# Antibody mutations against a DUF1871 domain-containing protein

The antibody Fv covers a patch of helices and loops on the DUF1871 domain-containing protein of Paenibacillus sambharensis. Its heavy chain lies across a proline-bearing loop and an acidic stretch, while its light chain meets a methionine at the end of a helix and the loop that follows. All structures and binding outcomes here are computed, not measured.

Target sequence: MQEHHVNYKRKVIQWRYIVQREIITQIINDWDPIGLLDSGAPIDEYDLEIEEILLNMNTGTDDIELANIIYKSFKDKMGLSLNKLACLKYAMEISGAIQLSQ

Starting design: VH: EVQLVESGGGLVQPGGSLRLSCAASGFTISDYDIHWVRQAPGKGLEWVAATSARGRTTTYADSVKGRFTISADTSKNTAYLQMNSLRAEDTAVYYCARRGSGGYRYFEYWGQGTLVTVSS VL: DIQMTQSPSSLSASVGDRVTITCRASQSIGKLLAWYQQKPGKAPKLLIYSADTLQSGVPSRFSGSRSGTDFTLTISSLQPEDFATYYCQQNLYGYTFGQGTKVEIK

Structure prediction before any mutation:
């Protein structure tokens, strides 16, 4: 019982991370907050920011916290200040998409 | 291993044309923006042109707009710089460059350069 | 339309010296600045990206820093192989190089 539950939990955690990464990647890339993808950068251009967002979020993260994580991730990686209302808009889209994937 | 090899440089008279090639290996050329950067003898680096990933946009320095055309041939994994109406000030070593993988936006990979001399 | 003003245009230094090179952007570019080293007859080599991150394989005597739109490349103890020309470059709005700094043996 204990070993099977631990293996099941590990697979569920790994699956949730993969799904969250995919959702965040799709939403950030569709948003294209700096316009780099529209200007022809490769599809992985925002991967550093996306990984930072994933590292800092958890199951208790609300939309305001996620908006701040997005803002800080771009500030820390690029030194650029995104529009905070846009960060909140896209945090709500990410949160909603993650909730629907459950 | 990522490699870029330029070719097609040479001597040409003012008003003439040349086409430079940038042969890529170790990656698919259409997945990255490809840039041309030139350096006149004894001078600094000057960005010239770029074609975006998948060729959606091309951009040019003001000094070459209307005279130079950047393109790529995915089947040959090669980018091109067509240079028309050449002037003496276009004399330079021409490099092609690609950015690093994984979100890095700076030129990690450079070719060896090809010399273009525009002289009567 | 971002201008990169690099200074000095040249300097003379001895092995072991601390060398500082600066670039100023004409407007905010965030951390989107790189430093390149170029030796005669060779292509440029990326040293530092994102203002302060060392490229893989670059010696730790190289460092970068940012204060607003002012960027600094520092070589803490100059070595014989460091005599070269150094360029800064931004790529947030277009692609603009500084004019270069030639570091020569004193």
């Amino acid at each position: 019982m204990q070993e099977h539950h631990v293996n099941y939990k590990r697979k569920v955690i790994q699956w949730r991370y993969i799904v969250q990464r995919e959702i965040i990647t799709q939403i950030i890339n569709d948003w294209d907050p700096i316009g780099l993808l529209d200007s022809g950068a490769p599809i992985d251009e925002y991967d550093l920011e996306i990984e930072e967002i994933l590292l800092n979020m958890n199951t208790g993260t609300d939309d305001i916290e996620l908006a701040n994580i997005i803002y800080k991730s771009f500030k820390d990686k690029m030194g650029l200040s995104l529009n905070k209302l846009a960060c909140l808009k896209y945090a709500m889209e990410i949160s909603g998409a993650i909730q629907l994937s459950q | 291993e990522v490699q870029l090899v330029e070719s097609g440089g040479g001597l040409v008279q003012p008003g003439g044309s040349l086409r430079l090639s940038c042969a890529a290996s170790g990656f698919t050329i259409s997945d990255y923006d490809i840039h041309w950067v030139r350096q006149a003898p004894g001078k600094g680096l000057e960005w010239v042109a770029a074609t975006s990933a998948r060729g959606r946009t091309t951009t040019y320095a003001d000094s070459v707009k209307g005279r130079f055309t950047i393109s790529a041939d995915t089947s040959k994994n090669t980018a091109y710089l067509q240079m028309n109406s050449l002037r003496a000030e276009d004399t330079a070593v021409y490099y092609c460059a690609r950015r690093g993988s994984g979100g890095y936006r700076y030129f990690e990979y450079w070719g060896q350069g090809t010399l273009v001399t525009v002289s009567s | 339309d971002i201008q990169m003003t690099q200074s000095p245009s040249s300097l003379s230094a001895s092995v072991g010296d601390r060398v500082t090179i600066t670039c100023r952007a004409s407007q905010s570019i965030g951390k989107l600045l790189a430093w390149y080293q170029q030796k005669p007859g060779k292509a440029p080599k990326l040293l530092i990206y994102s203002a302060d991150t060392l490229q893989s394989g670059v010696p730790s005597r190289f460092s970068g820093s940012r204060s607003g739109t002012d960027f600094t490349l520092t070589i803490s103890s100059l070595q014989p192989e460091d005599f070269a020309t150094y360029y800064c470059q931004q790529n947030l709005y277009g692609y603009t190089f500084g004019q270069g700094t030639k570091v020569e043996i004193k």

Binder residues carry H: or L: for the heavy or light chain, and target residues have no prefix. Numbering is sequential along each chain. Each step is made from, and compared with, the baseline, meaning the best design so far.

## Step 1: H:G102D

Under H:G102D, interaction with the target is predicted to be disfavoured. The CDR-H3 glycine hydrogen-bonds to D44 through its backbone, whereas the aspartate variant cannot be placed reliably. An added carboxylate beside an acidic surface is plausibly repelled. The starting design remains the baseline.

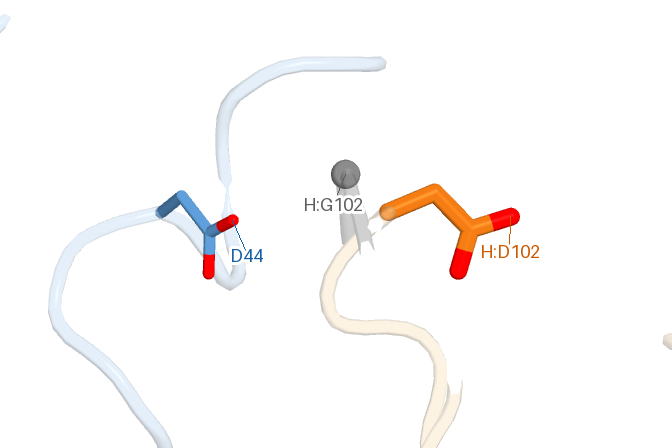
H:G102D overlaid on the earlier pose near D44, with the old side chain gray, the new one orange and target residues blue. These views use one predicted model apiece and draw its polar contacts as dashes; the text goes by what most predictions agree on, which may be fewer bonds.

## Step 2: H:G55L

In predicted binding, H:G55L is an improvement over the baseline. This CDR-H2 glycine has no lasting contact with the target, but leucine reaches P42 and I43. Covering these nonpolar residues probably explains the gain, and the mutation is carried forward.

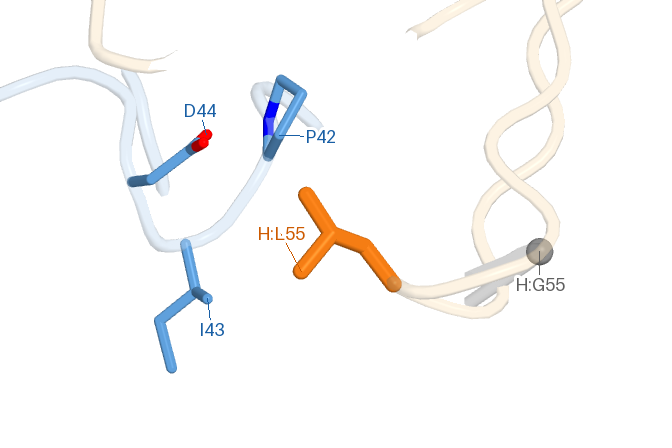
H:G55L with P42, I43 and D44, the old binder overlaid on the new pose.

## Step 3: H:G103F

The computed binding verdict on H:G103F is much worsened. The CDR-H3 glycine shares a backbone-to-backbone hydrogen bond with D44, and with phenylalanine no dependable pose emerges. Such a close main-chain approach may leave no room for a ring, so glycine stays.

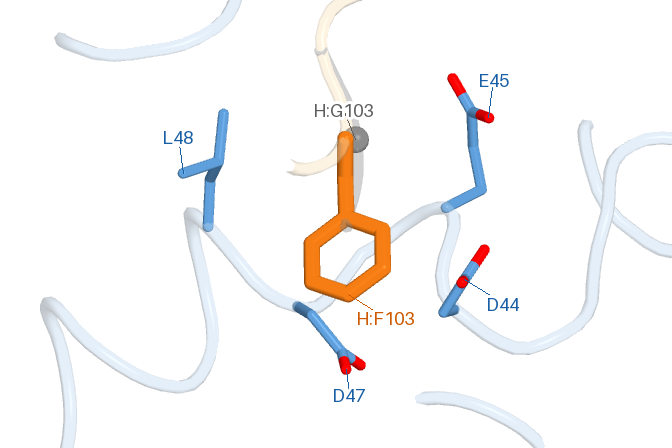
H:G103F with D44, E45, D47 and L48.

## Step 4: H:S101Y

The H:S101Y variant shows poorer predicted binding and is dropped. Serine in CDR-H3 only grazes D44, and tyrosine finds no stable partner. H:R54 comes to rest against D44, but H:G102 and H:G103 both lose their backbone hydrogen bonds to it, suggesting that the larger residue displaces the loop.

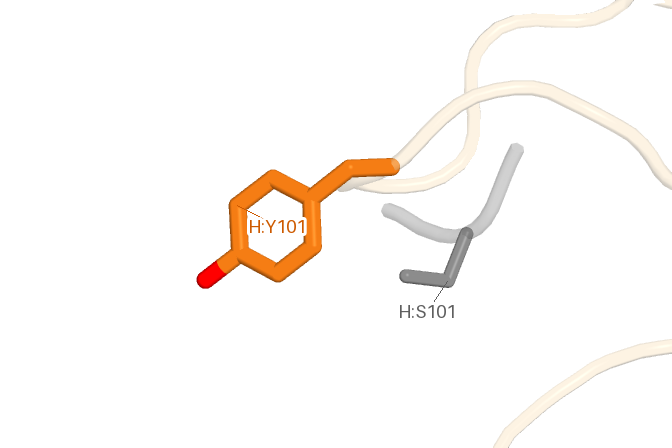
H:S101Y, the old binder overlaid on the new pose.

## Step 5: L:G30L

Against the baseline, the modelled binding of L:G30L is judged worse. The CDR-L1 glycine skims M78, G79 and L80, and leucine presses against M78 and L80. However, L:L92 loses L80, L:Y93 loses its hydrogen bond to the I34 backbone, and H:R99 switches its salt bridge from E45 to D44. The local packing seems to cost the wider fit, and leucine is not kept.

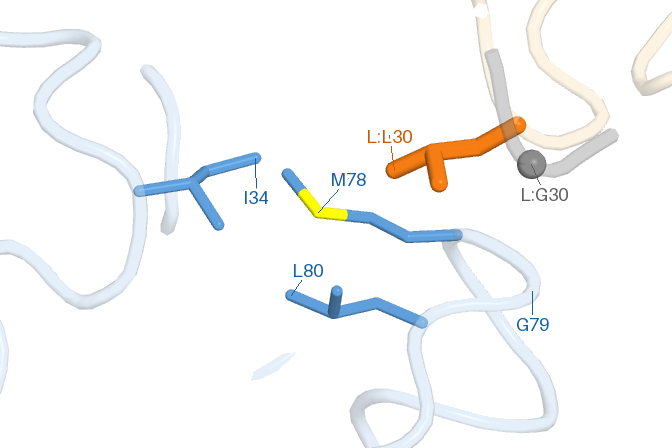
L:G30L with I34, M78, G79 and L80.

## Step 6: H:G102A

With H:G102A, interaction is expected to be strongly disfavoured. Alanine only brushes L48, and the backbone hydrogen bonds to D44 from this position and H:G103 both disappear. The methyl group may unsettle the loop while offering nothing in return. The baseline is unchanged.

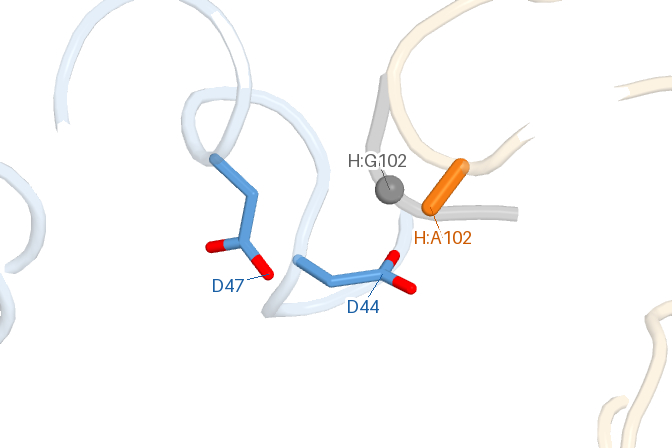
H:G102A with D44 and D47.

## Step 7: L:G30Y

For predicted binding, L:G30Y is a large step backward. Glycine's light contact with M78, G79 and L80 gives way to a complex that cannot be modelled with confidence. As with leucine, the inference is that a side chain here disturbs how the light chain sits. Glycine is retained.

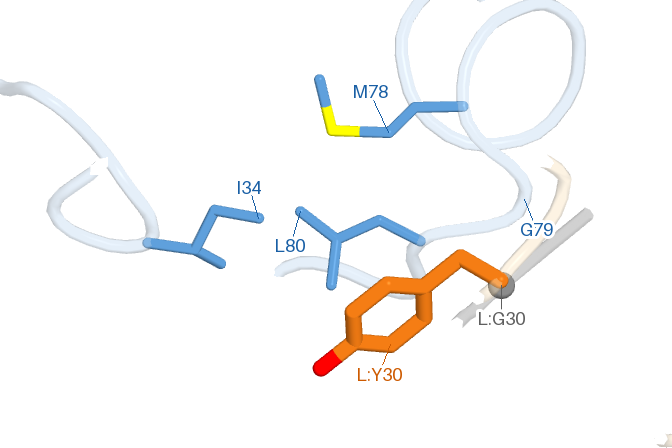
L:G30Y with I34, M78, G79 and L80.

## Step 8: H:Y104N/L:L32F/L:Y93P

The predicted verdict on H:Y104N/L:L32F/L:Y93P is sharply worsened binding, and the set is discarded. In the baseline, H:Y104 in CDR-H3 lies against L48 and L:L32 in CDR-L1 against M78. L:Y93 in CDR-L3 touches L36 and hydrogen-bonds to the I34 backbone. The variant has no reliable pose, and this step cannot assign the loss to any one mutation.

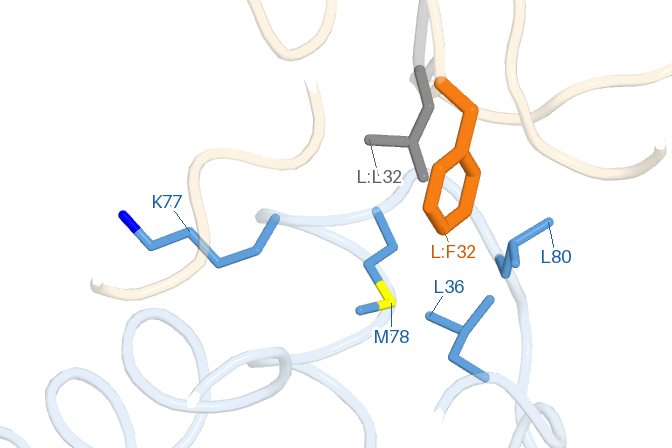
L:L32F, one of the three mutations, with L36, K77, M78 and L80.

## Step 9: L:K31D

L:K31D shows far poorer computed binding. The CDR-L1 lysine hydrogen-bonds to the D76 backbone, pairs its own backbone with that of M78, and lies along K77, M78 and G79. With aspartate, the binder's placement is uncertain. Exposed carbonyls at a helix end generally suit a positive charge, so a shorter, negative residue is probably a poor match. Lysine stays.

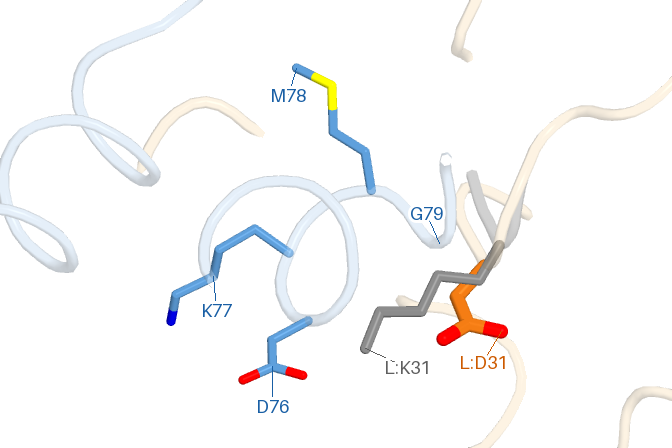
L:K31D overlaid on the earlier pose, with D76, K77, M78 and G79.

## Step 10: H:G102R/H:Y106H/L:Y93R

Compared with the baseline, H:G102R/H:Y106H/L:Y93R is judged better in predicted binding. H:R102 keeps the backbone hydrogen bond to D44, lies against D47 and forms a salt bridge with E51, despite nearing the positive R21. Neither tyrosine nor histidine at H:106 in CDR-H3 holds a contact, and L:R93 repeats tyrosine's contacts with I34 and L36. The new interactions point to H:R102, although this step alone does not isolate it. All three mutations are carried forward.

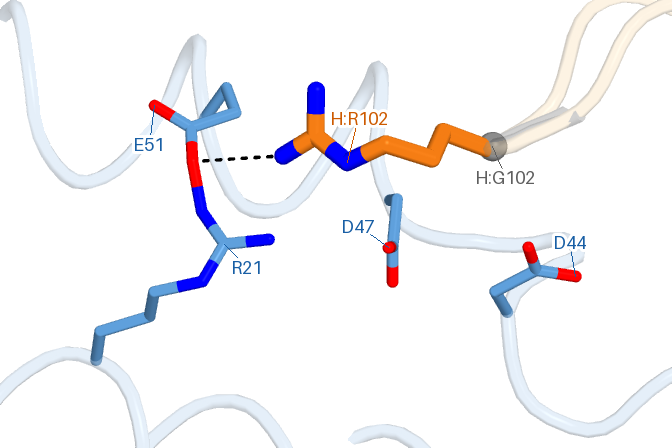
H:G102R with R21, D44, D47 and E51.

## Step 11: L:L32F

Under L:L32F alone, interaction is predicted to be favoured, and the mutation joins the baseline. Both residues contact M78, but an aromatic ring may fit the methionine better. Elsewhere, H:R54 gains contact with P42, while L:K31 leaves K77 and both L:L92 and L:R93 leave L36. The loss in step 8 therefore probably arises from the other mutations or the different background.

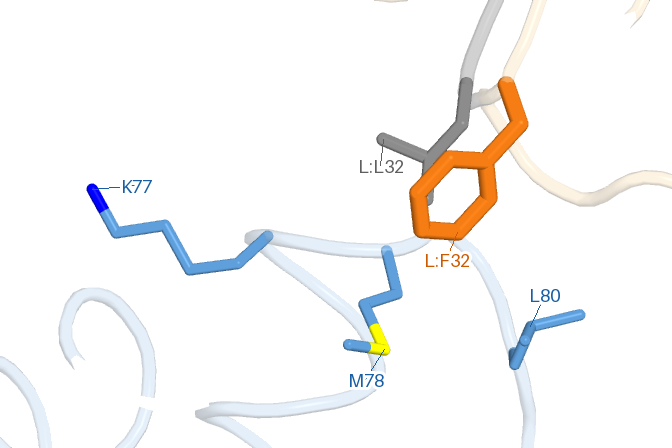
L:L32F with K77, M78 and L80.

## Step 12: H:R54Y

In modelled binding, H:R54Y is a major setback. Tyrosine preserves this CDR-H2 residue's contact with P42 but cannot replace its salt bridge to D44. H:R102 also loses D47 and E51, although H:R99 gains P42. Positive charge here appears to help hold the heavy chain on the acidic stretch, and arginine is kept.

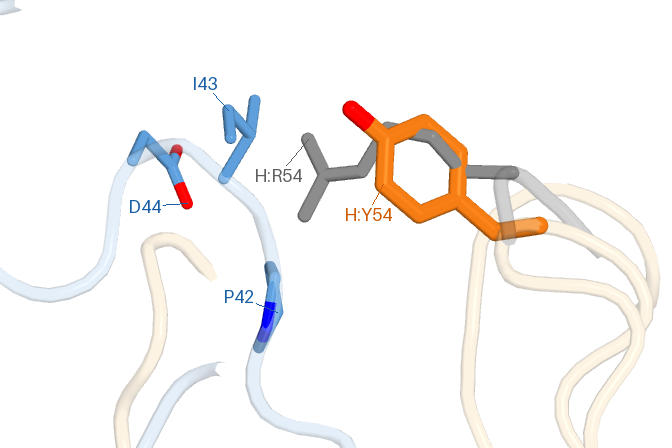
H:R54Y with P42, I43 and D44.

## Step 13: L:G30T

The computed verdict on L:G30T is greatly worsened binding. Where glycine sits lightly against M78, G79 and L80, threonine yields no trustworthy pose. Even a small polar side chain seems unwelcome, perhaps because space is tight or the loop needs glycine's backbone freedom. The baseline stands.

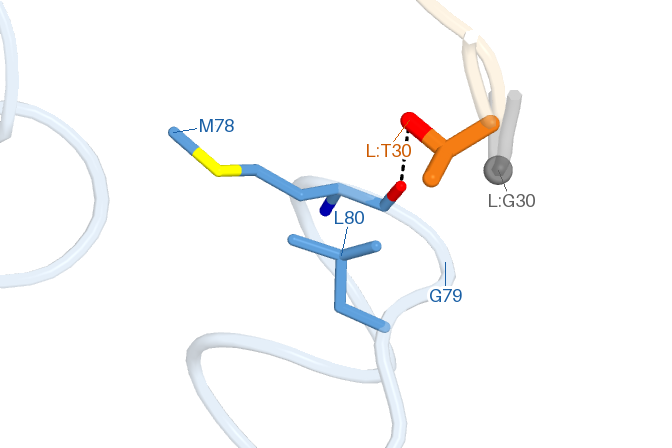
L:G30T with M78, G79 and L80.

## Step 14: H:R102G

The H:R102G reversion shows much poorer predicted binding. Arginine in the baseline forms salt bridges with both D47 and E51 and a backbone hydrogen bond to D44, whereas glycine merely grazes D44. This isolates the arginine as an important contributor in the present background, and it stays.

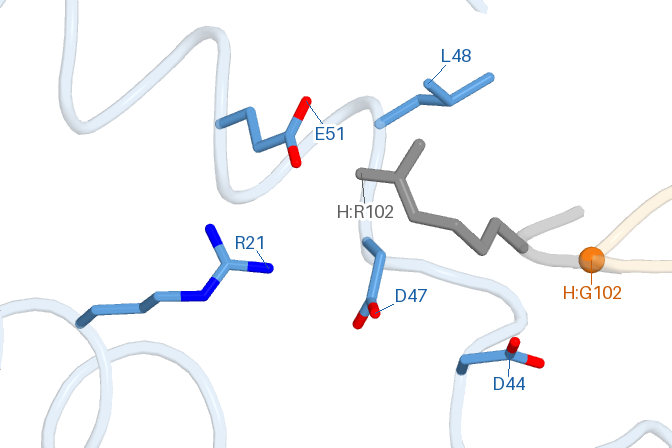
H:R102G with R21, D44, D47, L48 and E51.

## Step 15: H:R102K

Set against the baseline, H:R102K is judged about equivalent in computed binding. Lysine keeps the D44 hydrogen bond and the E51 salt bridge, and rests on D47 and L48. The D47 salt bridge goes, as does the close approach to R21. H:R54 loses P42 and D44, and H:L55 loses P42, and the contacts do not explain why this costs so little. Either long, positive side chain seems to serve, but the baseline keeps arginine.

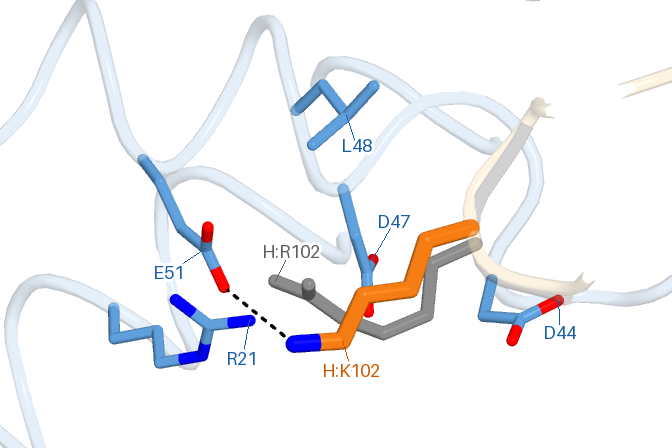
H:R102K with R21, D44, D47, L48 and E51.

## Step 16: H:D33F/H:R105Y/L:G30N

With H:D33F/H:R105Y/L:G30N, interaction is expected to be heavily disfavoured, and none is kept. Beforehand, H:D33 in CDR-H1 brushes P42, H:R105 in CDR-H3 forms a salt bridge with E45, and L:G30 skims M78 to L80. The variant cannot be positioned with confidence. Removing the salt bridge and replacing the glycine are both plausible causes, but the three effects cannot be separated.

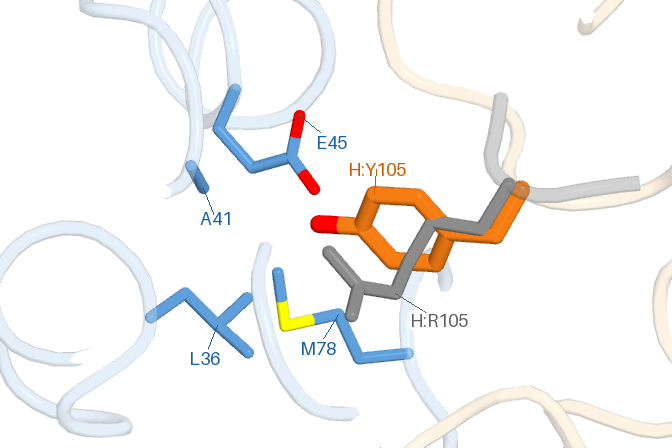
H:R105Y overlaid on the earlier pose, with L36, A41, E45 and M78.

## Step 17: H:Y104I

In predicted binding, H:Y104I is neither a clear gain nor a clear loss. Tyrosine lies against L48, which isoleucine hardly reaches, so this contact appears to contribute little. The baseline retains tyrosine.

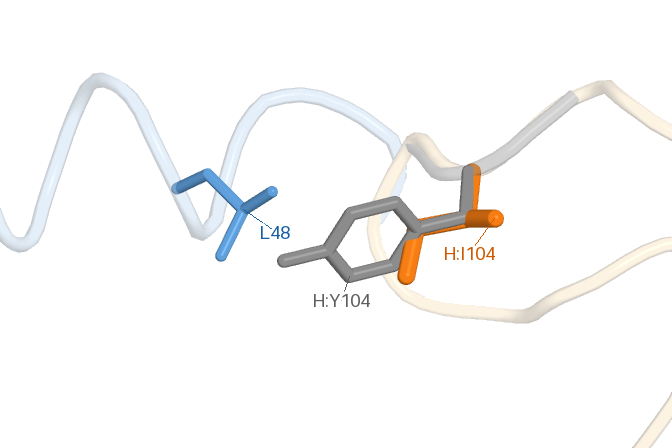
H:Y104I with L48.

## Step 18: L:R93P

The modelled binding verdict on L:R93P is worsened. Proline loses the hydrogen bond to the I34 backbone that both arginine and tyrosine make, plausibly because it has no donor and constrains the loop. H:R54 also leaves P42. New contacts from L:L92 to I34 and L36 and from H:D33 to P42 do not appear to compensate, nor does H:R102 moving away from R21. Arginine stays.

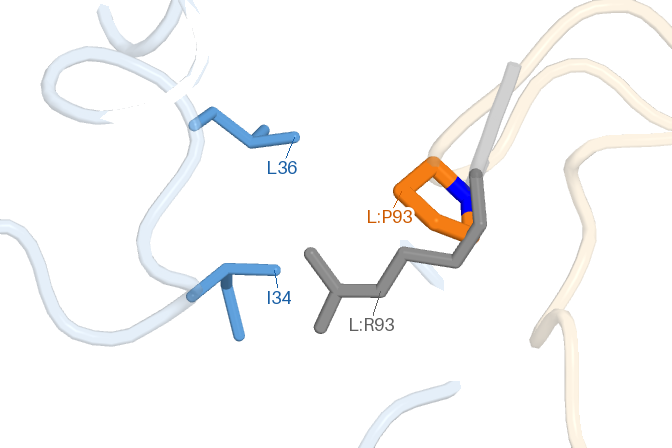
L:R93P with I34 and L36.

## Final design: H:G55L/H:G102R/H:Y106H/L:L32F/L:Y93R

The best design is the baseline reached in step 11. It is predicted to bind far better than the start, and its interface is modelled with confidence.

Final sequence: VH: EVQLVESGGGLVQPGGSLRLSCAASGFTISDYDIHWVRQAPGKGLEWVAATSARLRTTTYADSVKGRFTISADTSKNTAYLQMNSLRAEDTAVYYCARRGSRGYRHFEYWGQGTLVTVSS VL: DIQMTQSPSSLSASVGDRVTITCRASQSIGKFLAWYQQKPGKAPKLLIYSADTLQSGVPSRFSGSRSGTDFTLTISSLQPEDFATYYCQQNLRGYTFGQGTKVEIK

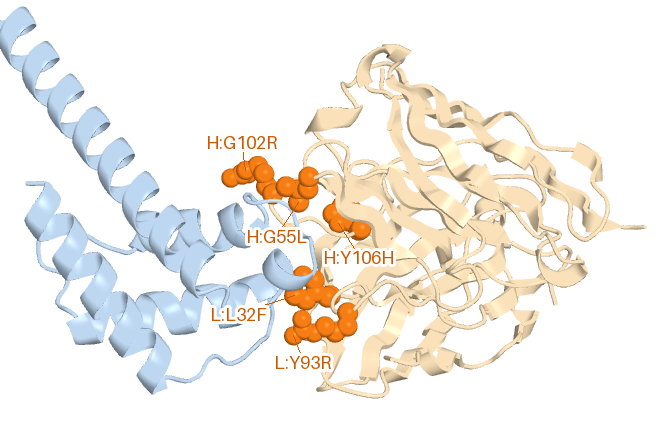
The final complex, with the target pale blue, the binder pale orange and side chains that differ from the start as orange spheres.

## What this target wants

The predictions favour long, positive heavy-chain side chains facing the acidic stretch: H:R54 at D44, and arginine or lysine at H:102 near D47 and E51. H:R99 and H:R105 pair with E45, although neither is tested alone. They also favour nonpolar cover, from leucine at H:55 on P42 and phenylalanine at L:32 on M78, with L:L92 resting on L80. The target's exposed backbone is best met by lysine at L:31 for D76 and M78, and a hydrogen-bond donor at L:93 for I34. H:104 accepts tyrosine or isoleucine, and H:H106 has no demonstrated role.

The same predictions argue against aspartate or alanine at H:102 or a return to glycine there, aspartate at L:31, tyrosine at H:54, proline at L:93, and aromatic bulk at H:101 or H:103. Glycine at L:30 outperforms every replacement tried, so a residue with little contact is not necessarily a space to fill.